Nanobody variants against a Prevotellaceae helix-turn-helix regulator

The nanobody covers a mostly helical surface of a Prevotellaceae helix-turn-helix transcriptional regulator. The site runs from an acidic stretch near the N-terminus across a hydrophobic patch to a border of arginines. All structures and outcomes here are computed, and none has been tested by experiment.

Target sequence: MSDEDWKELADTVEKTIPNFIPRLKNKLNDKDYQICLLIRLGFTTSLIARLLGLSDAAISKSRKTMLKKLCGKIGKPKDFDKYVLQIQ

Starting nanobody: QVQLVESGGGLVQAGGSLRLSCGASGTNLSDYILGWYRQASGKQRELVASILPDGAKAYADSVKGRFTISRDNAKNTVYLQMNSLKPEDTAVYYCKALTFEDDELKRYWGQGTQVTVSS

This is the structural model for those sequences.
């Protein structure tokens, strides 16, 4: 994906879900924020991994690490996905 | 081949209503990011409304409370209900769809439909 593709996707999600910025973008590096953008759109781990050039294992570890960092919880990668999907 | 076709534009008096439709062929829109854009003569194309795959919606400030975006999955169609129309709403309205295809972001546009609001 080009930088322009990422910008358009981010602008669209951020306009539609204003809490994405304070709860995620302001707290995460660019790579982790891109993971969150794709989770919010309902994409599978396999597609996210391919789009970012990362292994499935790296994506799963990032989701668990973000869950602990942002929610104070130890849990499964899917628990972080639920948190992201509920942001309004 | 993916095609988007807008309909429902026309001439309407200020305070009136129109419903725009955008039907798709060659694809299923259920997982797409969808939007309505408009371009008035001599101006830049601007976002009017968007809808995410899960139904979350956004509107330009100038249309909030007057316009409603929606979709009907059974008809593979996205709608824009436009109420309390003003002359400033006069523009060509375009449907836009975003999806991932083969790990690339794809963008599709309709041909546009003219909306003219007379005073």
């Amino acid at each position: 994906m080009s930088d322009e593709d990422w910008k358009e996707l981010a602008d669209t999600v951020e306009k539609t879900i204003p809490n994405f910025i304070p709860r995620l973008k302001n707290k995460l590096n660019d790579k982790d924020y891109q993971i969150c953008l794709l989770i919010r759109l309902g994409f599978t781990t396999s597609l996210i991994a391919r789009l970012l050039g990362l292994s499935d294992a790296a994506i799963s570890k990032s989701r668990k690490t973000m869950l602990k960092k942002l929610c104070g919880k130890i849990g499964k990668p899917k628990d972080f996905d639920k948190y992201v999907l509920q942001i309004q | 081949q993916v095609q988007l076709v807008e309909s429902g534009g026309g001439l309407v008096q200020a305070g009136g209503s129109l419903r725009l439709s955008c039907g798709a062929s060659g694809t299923n829109l259920s997982d797409y990011i969808l939007g309505w854009y408009r371009q008035a003569s001599g101006k830049q194309r601007e976002l009017v409304a968007s809808i995410l795959p899960d139904g979350a919606k956004a509107y330009a400030d100038s249309v909030k409370g007057r316009f409603t975006i929606s979709r009907d999955n059974a008809k593979n169609t996205v709608y824009l209900q436009m109420n309390s129309l003003k002359p400033e709403d006069t523009a060509v309205y375009y449907c836009k769809a975003l999806t991932f295809e083969d790990d690339e972001l794809k963008r599709y546009w309709g041909q546009g439909t003219q909306v003219t609001v007379s005073s």

Residues are numbered sequentially along each chain, without an antibody numbering scheme. Every swap is in the binder, and each variant is built on and compared with the incumbent, the best design so far.

The first variant pairs A56W in CDR2 with F100M in CDR3. Binder Ala56 grazes target Thr16 and Arg40, while Phe100 packs against target Met1, Leu9, Leu38, Phe43 and Leu51. It scores below the starting design. The tryptophan reaches target Ile17 and Gln88, but the methionine loses Leu9 and Leu38. Poorer coverage of the hydrophobic patch may contribute, though neither swap is tested alone.

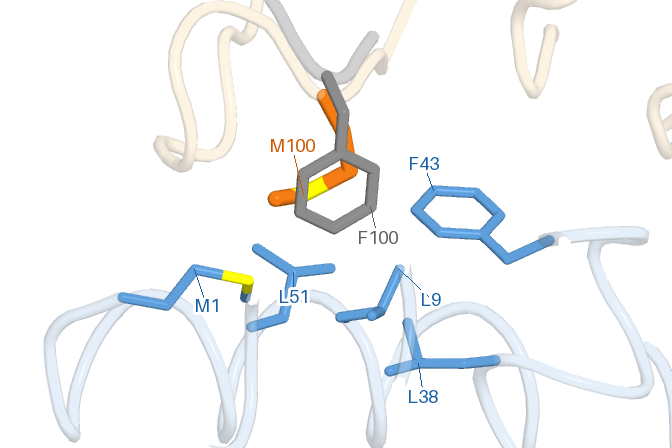
F100M beside target Met1, Leu9, Leu38, Phe43 and Leu51, with the old side chain gray, the new one orange and target residues blue. In every panel, a dashed line is a polar contact in that particular model; only those that persist from model to model count as bonds in the text.

D54Y and R107N replace two charged binder residues: Asp54 in CDR2 forms a salt bridge with target Arg40, and Arg107 in CDR3 bridges to target Asp5 and Glu8. The pair scores far below the incumbent. The binder cannot be placed reliably, plausibly because charge pairing disappears at two separate sites.

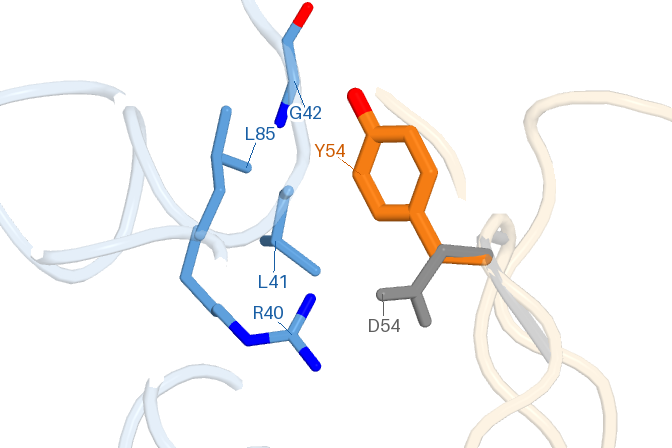
D54Y laid onto the earlier pose, near target Arg40, Leu41, Gly42 and Leu85.

D54E lengthens the acid facing target Arg40 by one carbon. This scores below the incumbent. The glutamate only brushes target Arg40, Gly42 and Leu85, and binder Phe100 loses target Leu38. Keeping the charge does not keep the salt bridge, probably because the longer chain fits poorly here.

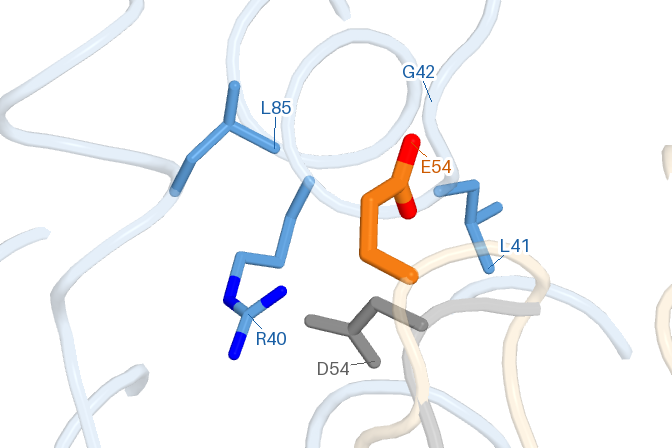
D54E with target Arg40, Leu41, Gly42 and Leu85.

In CDR1, I33W enlarges a residue that rests on target Leu41. The result falls far below the incumbent. The tryptophan packs on target Thr12 and hydrogen-bonds to Thr16 but leaves Leu41, suggesting that the ring is too large for the space isoleucine occupies.

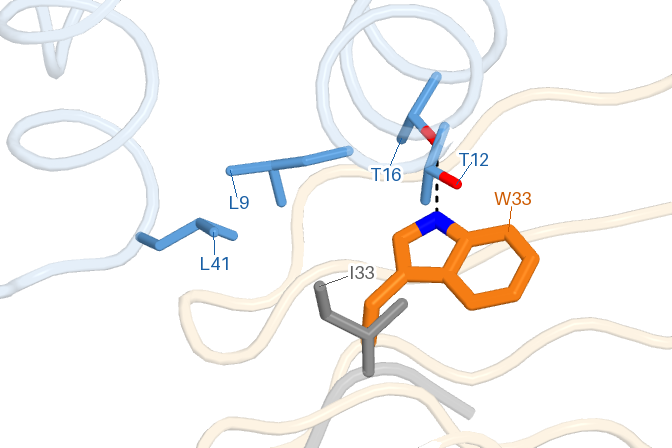
I33W with target Leu9, Thr12, Thr16 and Leu41.

D54H with R107G again alters the binder's partners for target Arg40 and for Asp5 and Glu8. This variant scores far below the incumbent. Its pose is uncertain, and the likely reason is that neither mostly neutral histidine nor glycine can replace the salt bridges.

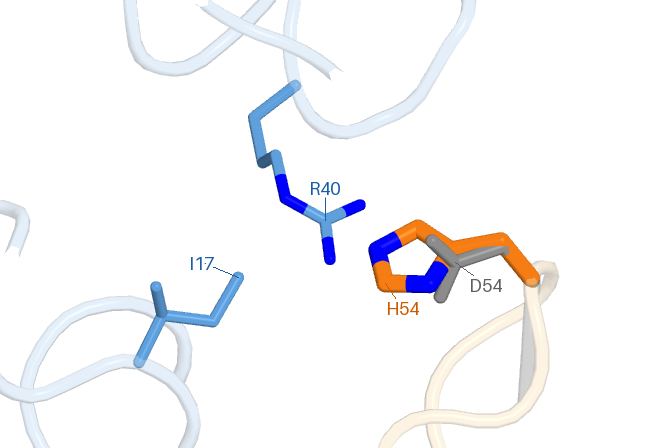
D54H laid onto the earlier pose, near target Ile17 and Arg40.

L52I and F100I change two hydrophobic contacts. Binder Leu52 in CDR2 lies against target Thr16, Ile17 and Leu41, and Phe100 covers the patch around target Phe43. The variant scores above the incumbent and replaces it. Ile52 keeps the same partners, while Ile100 retains target Met1, Phe43 and Leu51, trading Leu9 and Leu38 for Leu47. Binder Ala56 and Ala58 also settle against target Thr16 and Lys15, respectively. The more rigid, beta-branched side chains may seat the loops better, but their contributions cannot be separated.

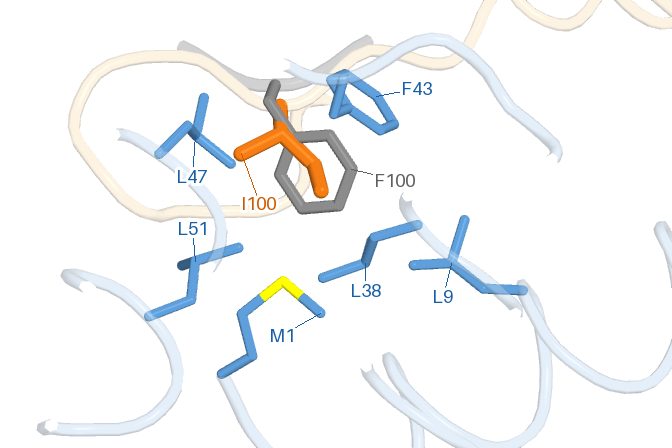
F100I with target Met1, Leu9, Leu38, Phe43, Leu47 and Leu51.

L98R puts a positive charge where CDR3 Leu98 packs against target Glu8. It scores far below the incumbent, and no dependable pose emerges. Although an acid is nearby, the binder's Lys96 and Arg107 already pair with it, so another long cation may crowd the site.

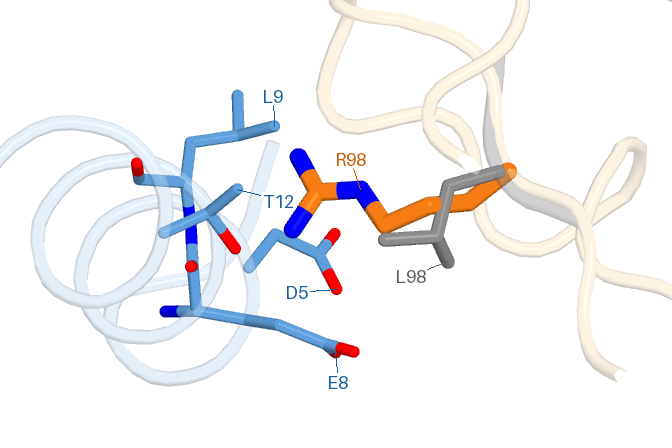
L98R laid onto the earlier pose, near target Asp5, Glu8, Leu9 and Thr12.

K96R changes a CDR3 lysine that bridges to target Glu8, and I100V shortens the isoleucine on target Met1, Phe43, Leu47 and Leu51. Together they score far below the incumbent. The arginine keeps the salt bridge, but the valine holds only Phe43 and Leu51. Thinner packing may be responsible, as may the bulkier charged group.

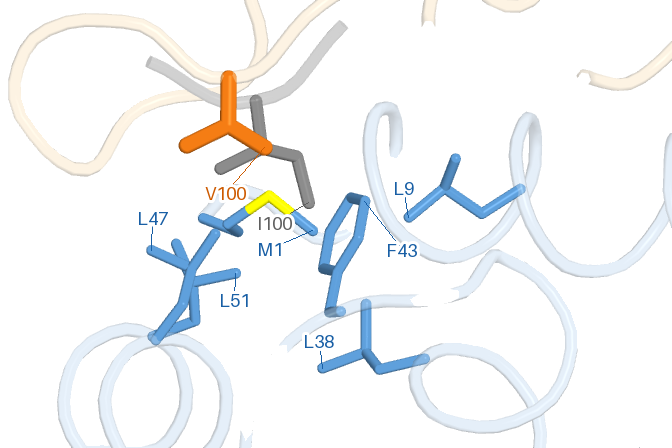
I100V with target Met1, Leu9, Leu38, Phe43, Leu47 and Leu51.

P53F replaces a CDR2 proline in light contact with target Leu41, while R107G removes the side chain bridging to target Asp5 and Glu8. The score lands far below the incumbent's. The phenylalanine packs on target Leu41, Gly42 and Phe43, but the glycine hardly reaches Asp5. Binder Lys96 picks up a bridge to Asp5, which apparently does not make up for the arginine. The effect of the phenylalanine alone is unknown.

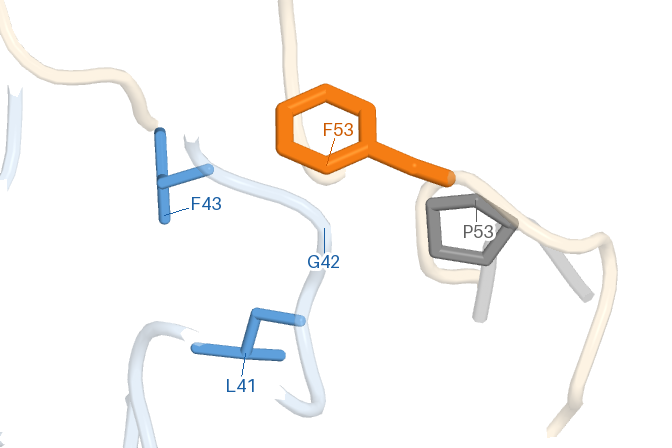
P53F with target Leu41, Gly42 and Phe43.

I100V returns with R107K, altering the contact with the target's hydrophobic patch and the bridges to its Asp5 and Glu8. This combination scores below the incumbent. The valine now touches target Met1, Leu9, Phe43 and Leu51, and the lysine pairs only with Glu8. Arginine's broad guanidinium group is probably better at spanning both acids.

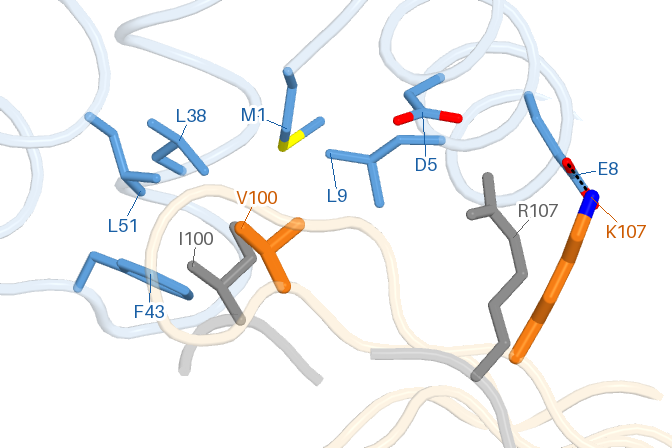
I100V and R107K with target Asp5, Glu8, Phe43 and Leu51.

I52L restores leucine at the contact with target Thr16, Ile17 and Leu41, and D54A removes the acid paired with target Arg40. The variant scores far below the incumbent. The leucine shifts to target Leu41 and Gly42, the alanine finds no lasting partner, and binder Ala56 and Ala58 lose their packing. CDR2 appears to slip away from target Lys15 and Thr16.

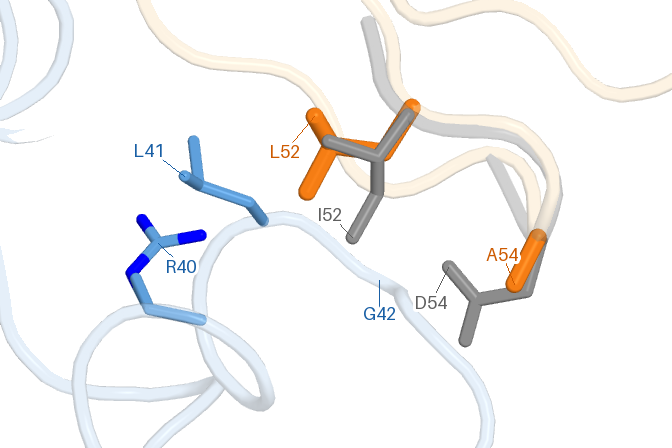
I52L and D54A near target Arg40, Leu41 and Gly42, with the old binder laid onto the new pose.

R107Y changes only the arginine that bridges to target Asp5 and Glu8. It scores far below the incumbent. The tyrosine packs against both acids and hydrogen-bonds to Asp5, yet carries no charge. This single swap suggests that neutral contacts are a poor substitute for the salt bridges.

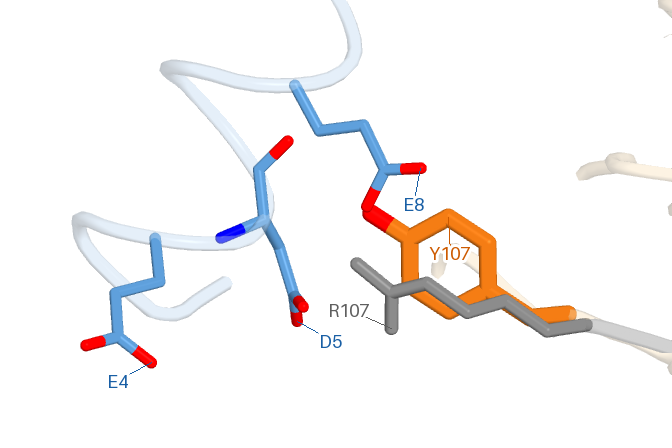
R107Y with target Glu4, Asp5 and Glu8.

In CDR3, D103S removes an acid that packs and pairs with target Arg50, and L105K replaces a leucine resting on target Asp5. The two score far below the incumbent, leaving the binder's position unresolved. Lost packing at either site could explain this, and a lysine near the target's acids evidently does not compensate.

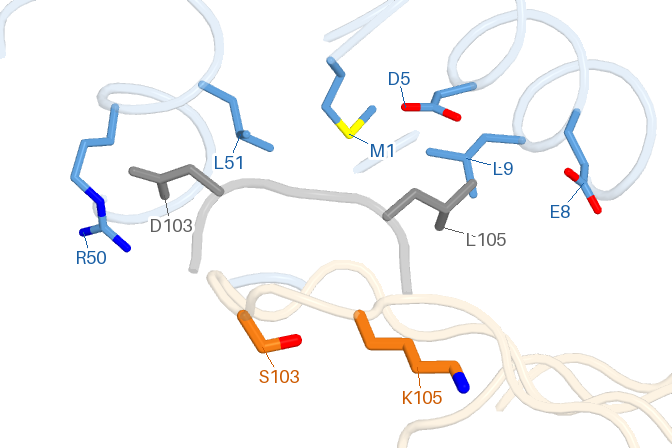
D103S and L105K laid onto the earlier pose, near target Asp5, Glu8, Arg50 and Leu51.

K96G and R107I replace both binder residues that bridge to target Glu8, the arginine also serving Asp5. This scores far below the incumbent. The predicted complex is unreliable, consistent with the acidic helix having lost both of its countercharges.

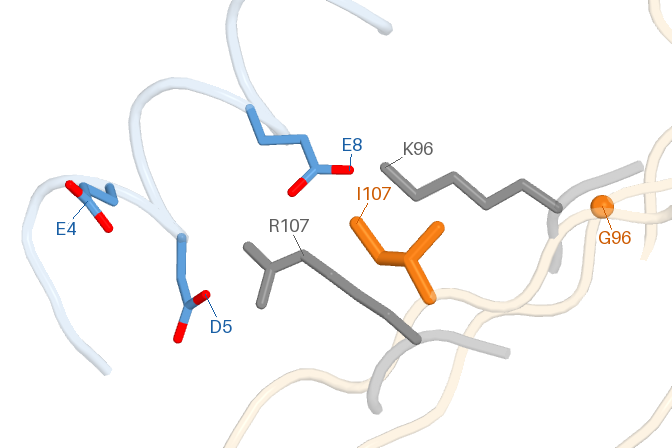
K96G and R107I with target Glu4, Asp5 and Glu8.

D54A and D103L replace the binder acids paired with target Arg40 and Arg50, respectively. The variant scores above the incumbent and takes its place. Ala54 makes a backbone-to-backbone hydrogen bond with target Leu41, while Leu103 makes one with target Met1 and packs on Leu51. Binder Pro53 now packs on Leu41, although Ile52 leaves target Thr16 and Ile17. Backbone pairing and hydrophobic burial seem to outweigh the two salt bridges. Since D54A scored far below the incumbent when paired with I52L, its value may depend on the accompanying residues.

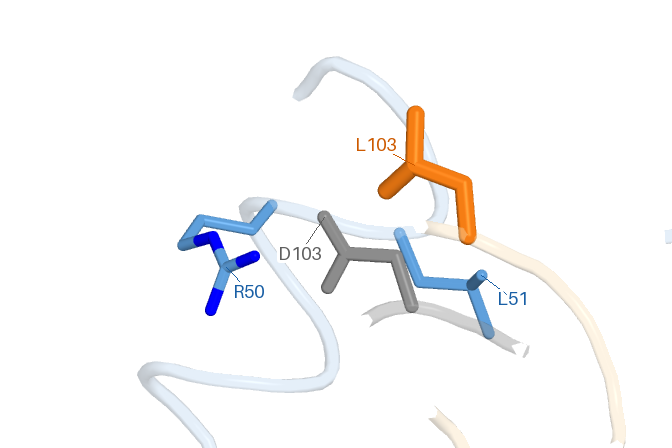
D103L with target Arg50 and Leu51.

D31R changes a CDR1 aspartate that skims target Phe43, and I52Y enlarges the isoleucine on target Leu41. The pair scores far below the incumbent. The arginine has no consistent partner. The tyrosine packs on target Val13, Thr16, Ile17 and Arg40 and hydrogen-bonds to Thr16, but binder Ala54 loses its backbone bond to Leu41. The ring may gain its contacts by displacing CDR2.

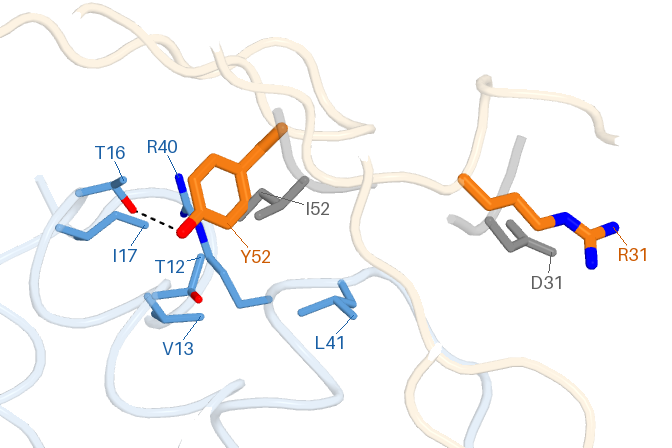
D31R and I52Y, with target Val13, Thr16, Ile17, Arg40 and Leu41.

I33L changes only the branching of a residue that now rests on target Thr12. It scores far below the incumbent. The leucine touches both Thr12 and target Leu41, yet binder Pro53 loses target Gly42, Ala56 loses target Ile17, and the backbone bond from Ala54 disappears. As with tryptophan, isoleucine is preferred here, perhaps because its shape lets neighboring CDR2 lie close to the target.

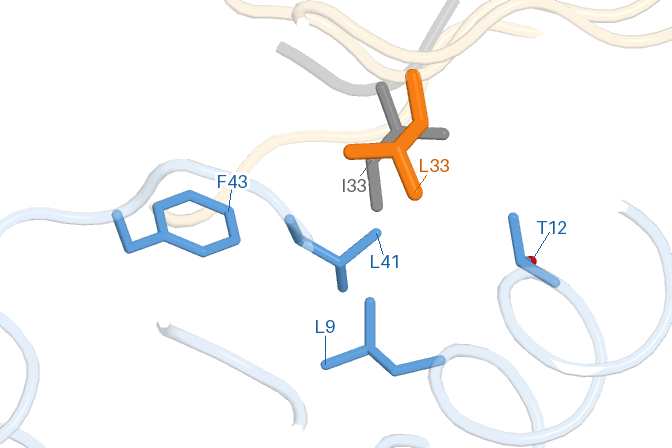
I33L with target Leu9, Thr12, Leu41 and Phe43.

P53I replaces the proline that packs on target Leu41 and Gly42. This swap scores above the incumbent and is carried forward. The isoleucine packs on target Gly42 and Phe43 and forms a backbone-to-backbone hydrogen bond with Leu41, while binder Ile52 regains target Thr16. Proline lacks an amide hydrogen, so replacing it probably frees the backbone to pair with the target loop.

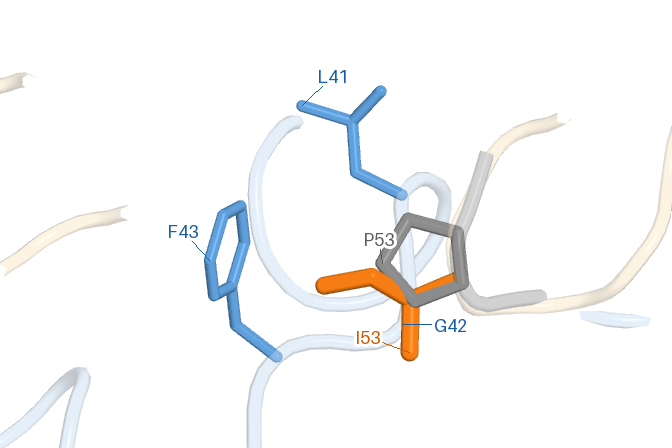
P53I with target Leu41, Gly42 and Phe43.

A54Y replaces the alanine whose backbone bonds to target Leu41, and T99Y replaces a CDR3 threonine at the edge of target Phe43. The outcome is a score far below the incumbent's. Tyr54 packs on target Gly42 but loses the hydrogen bond, and Tyr99 makes no stable contact. Bulk at position 54 may prevent the close approach that backbone pairing requires.

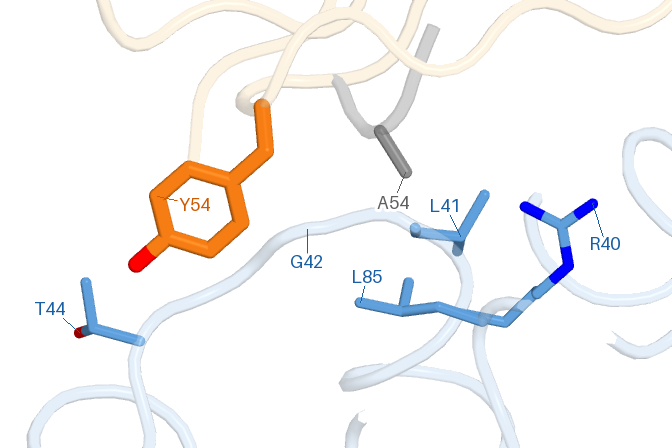
A54Y with target Arg40, Leu41, Gly42, Thr44 and Leu85.

The best design carries L52I, P53I, D54A, F100I and D103L. It scores far above the starting nanobody, and its interface is predicted with confidence.

Final nanobody: QVQLVESGGGLVQAGGSLRLSCGASGTNLSDYILGWYRQASGKQRELVASIIIAGAKAYADSVKGRFTISRDNAKNTVYLQMNSLKPEDTAVYYCKALTIEDLELKRYWGQGTQVTVSS

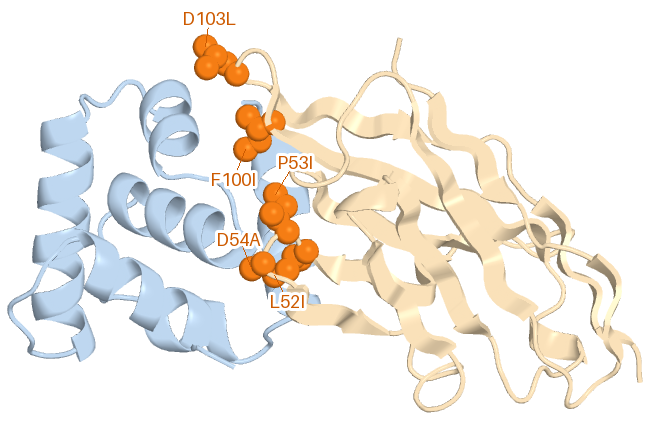
The final complex, with the target pale blue, the binder pale orange and side chains that differ from the start as orange spheres.

Against this target, the predictions favor positive charge at the acidic helix and compact hydrophobic residues elsewhere. Binder Lys96 pairs with target Glu8, and Arg107 spans Asp5 and Glu8, with Leu98 and Leu105 packing alongside. At the target's Leu41–Phe43 loop, they favor isoleucine at binder positions 33, 52 and 53 and a small alanine at 54, with positions 53 and 54 both making backbone bonds to Leu41. Binder Ile100 covers target Phe43, Leu47 and Leu51, and Leu103 adds packing on Leu51 and a backbone bond to Met1. The salt bridges to target Arg40 and Arg50 appear dispensable when such contacts replace them.

The predictions argue against neutralizing binder Arg107, adding arginine at 98, or changing the shape of Ile33. Variants with aromatic residues at 52 or 54, or valine at 100, also score below their incumbents, although each includes a second swap. Extra side-chain contacts are not expected to help if they cost the salt bridges at the acidic helix or the backbone pairing with target Leu41.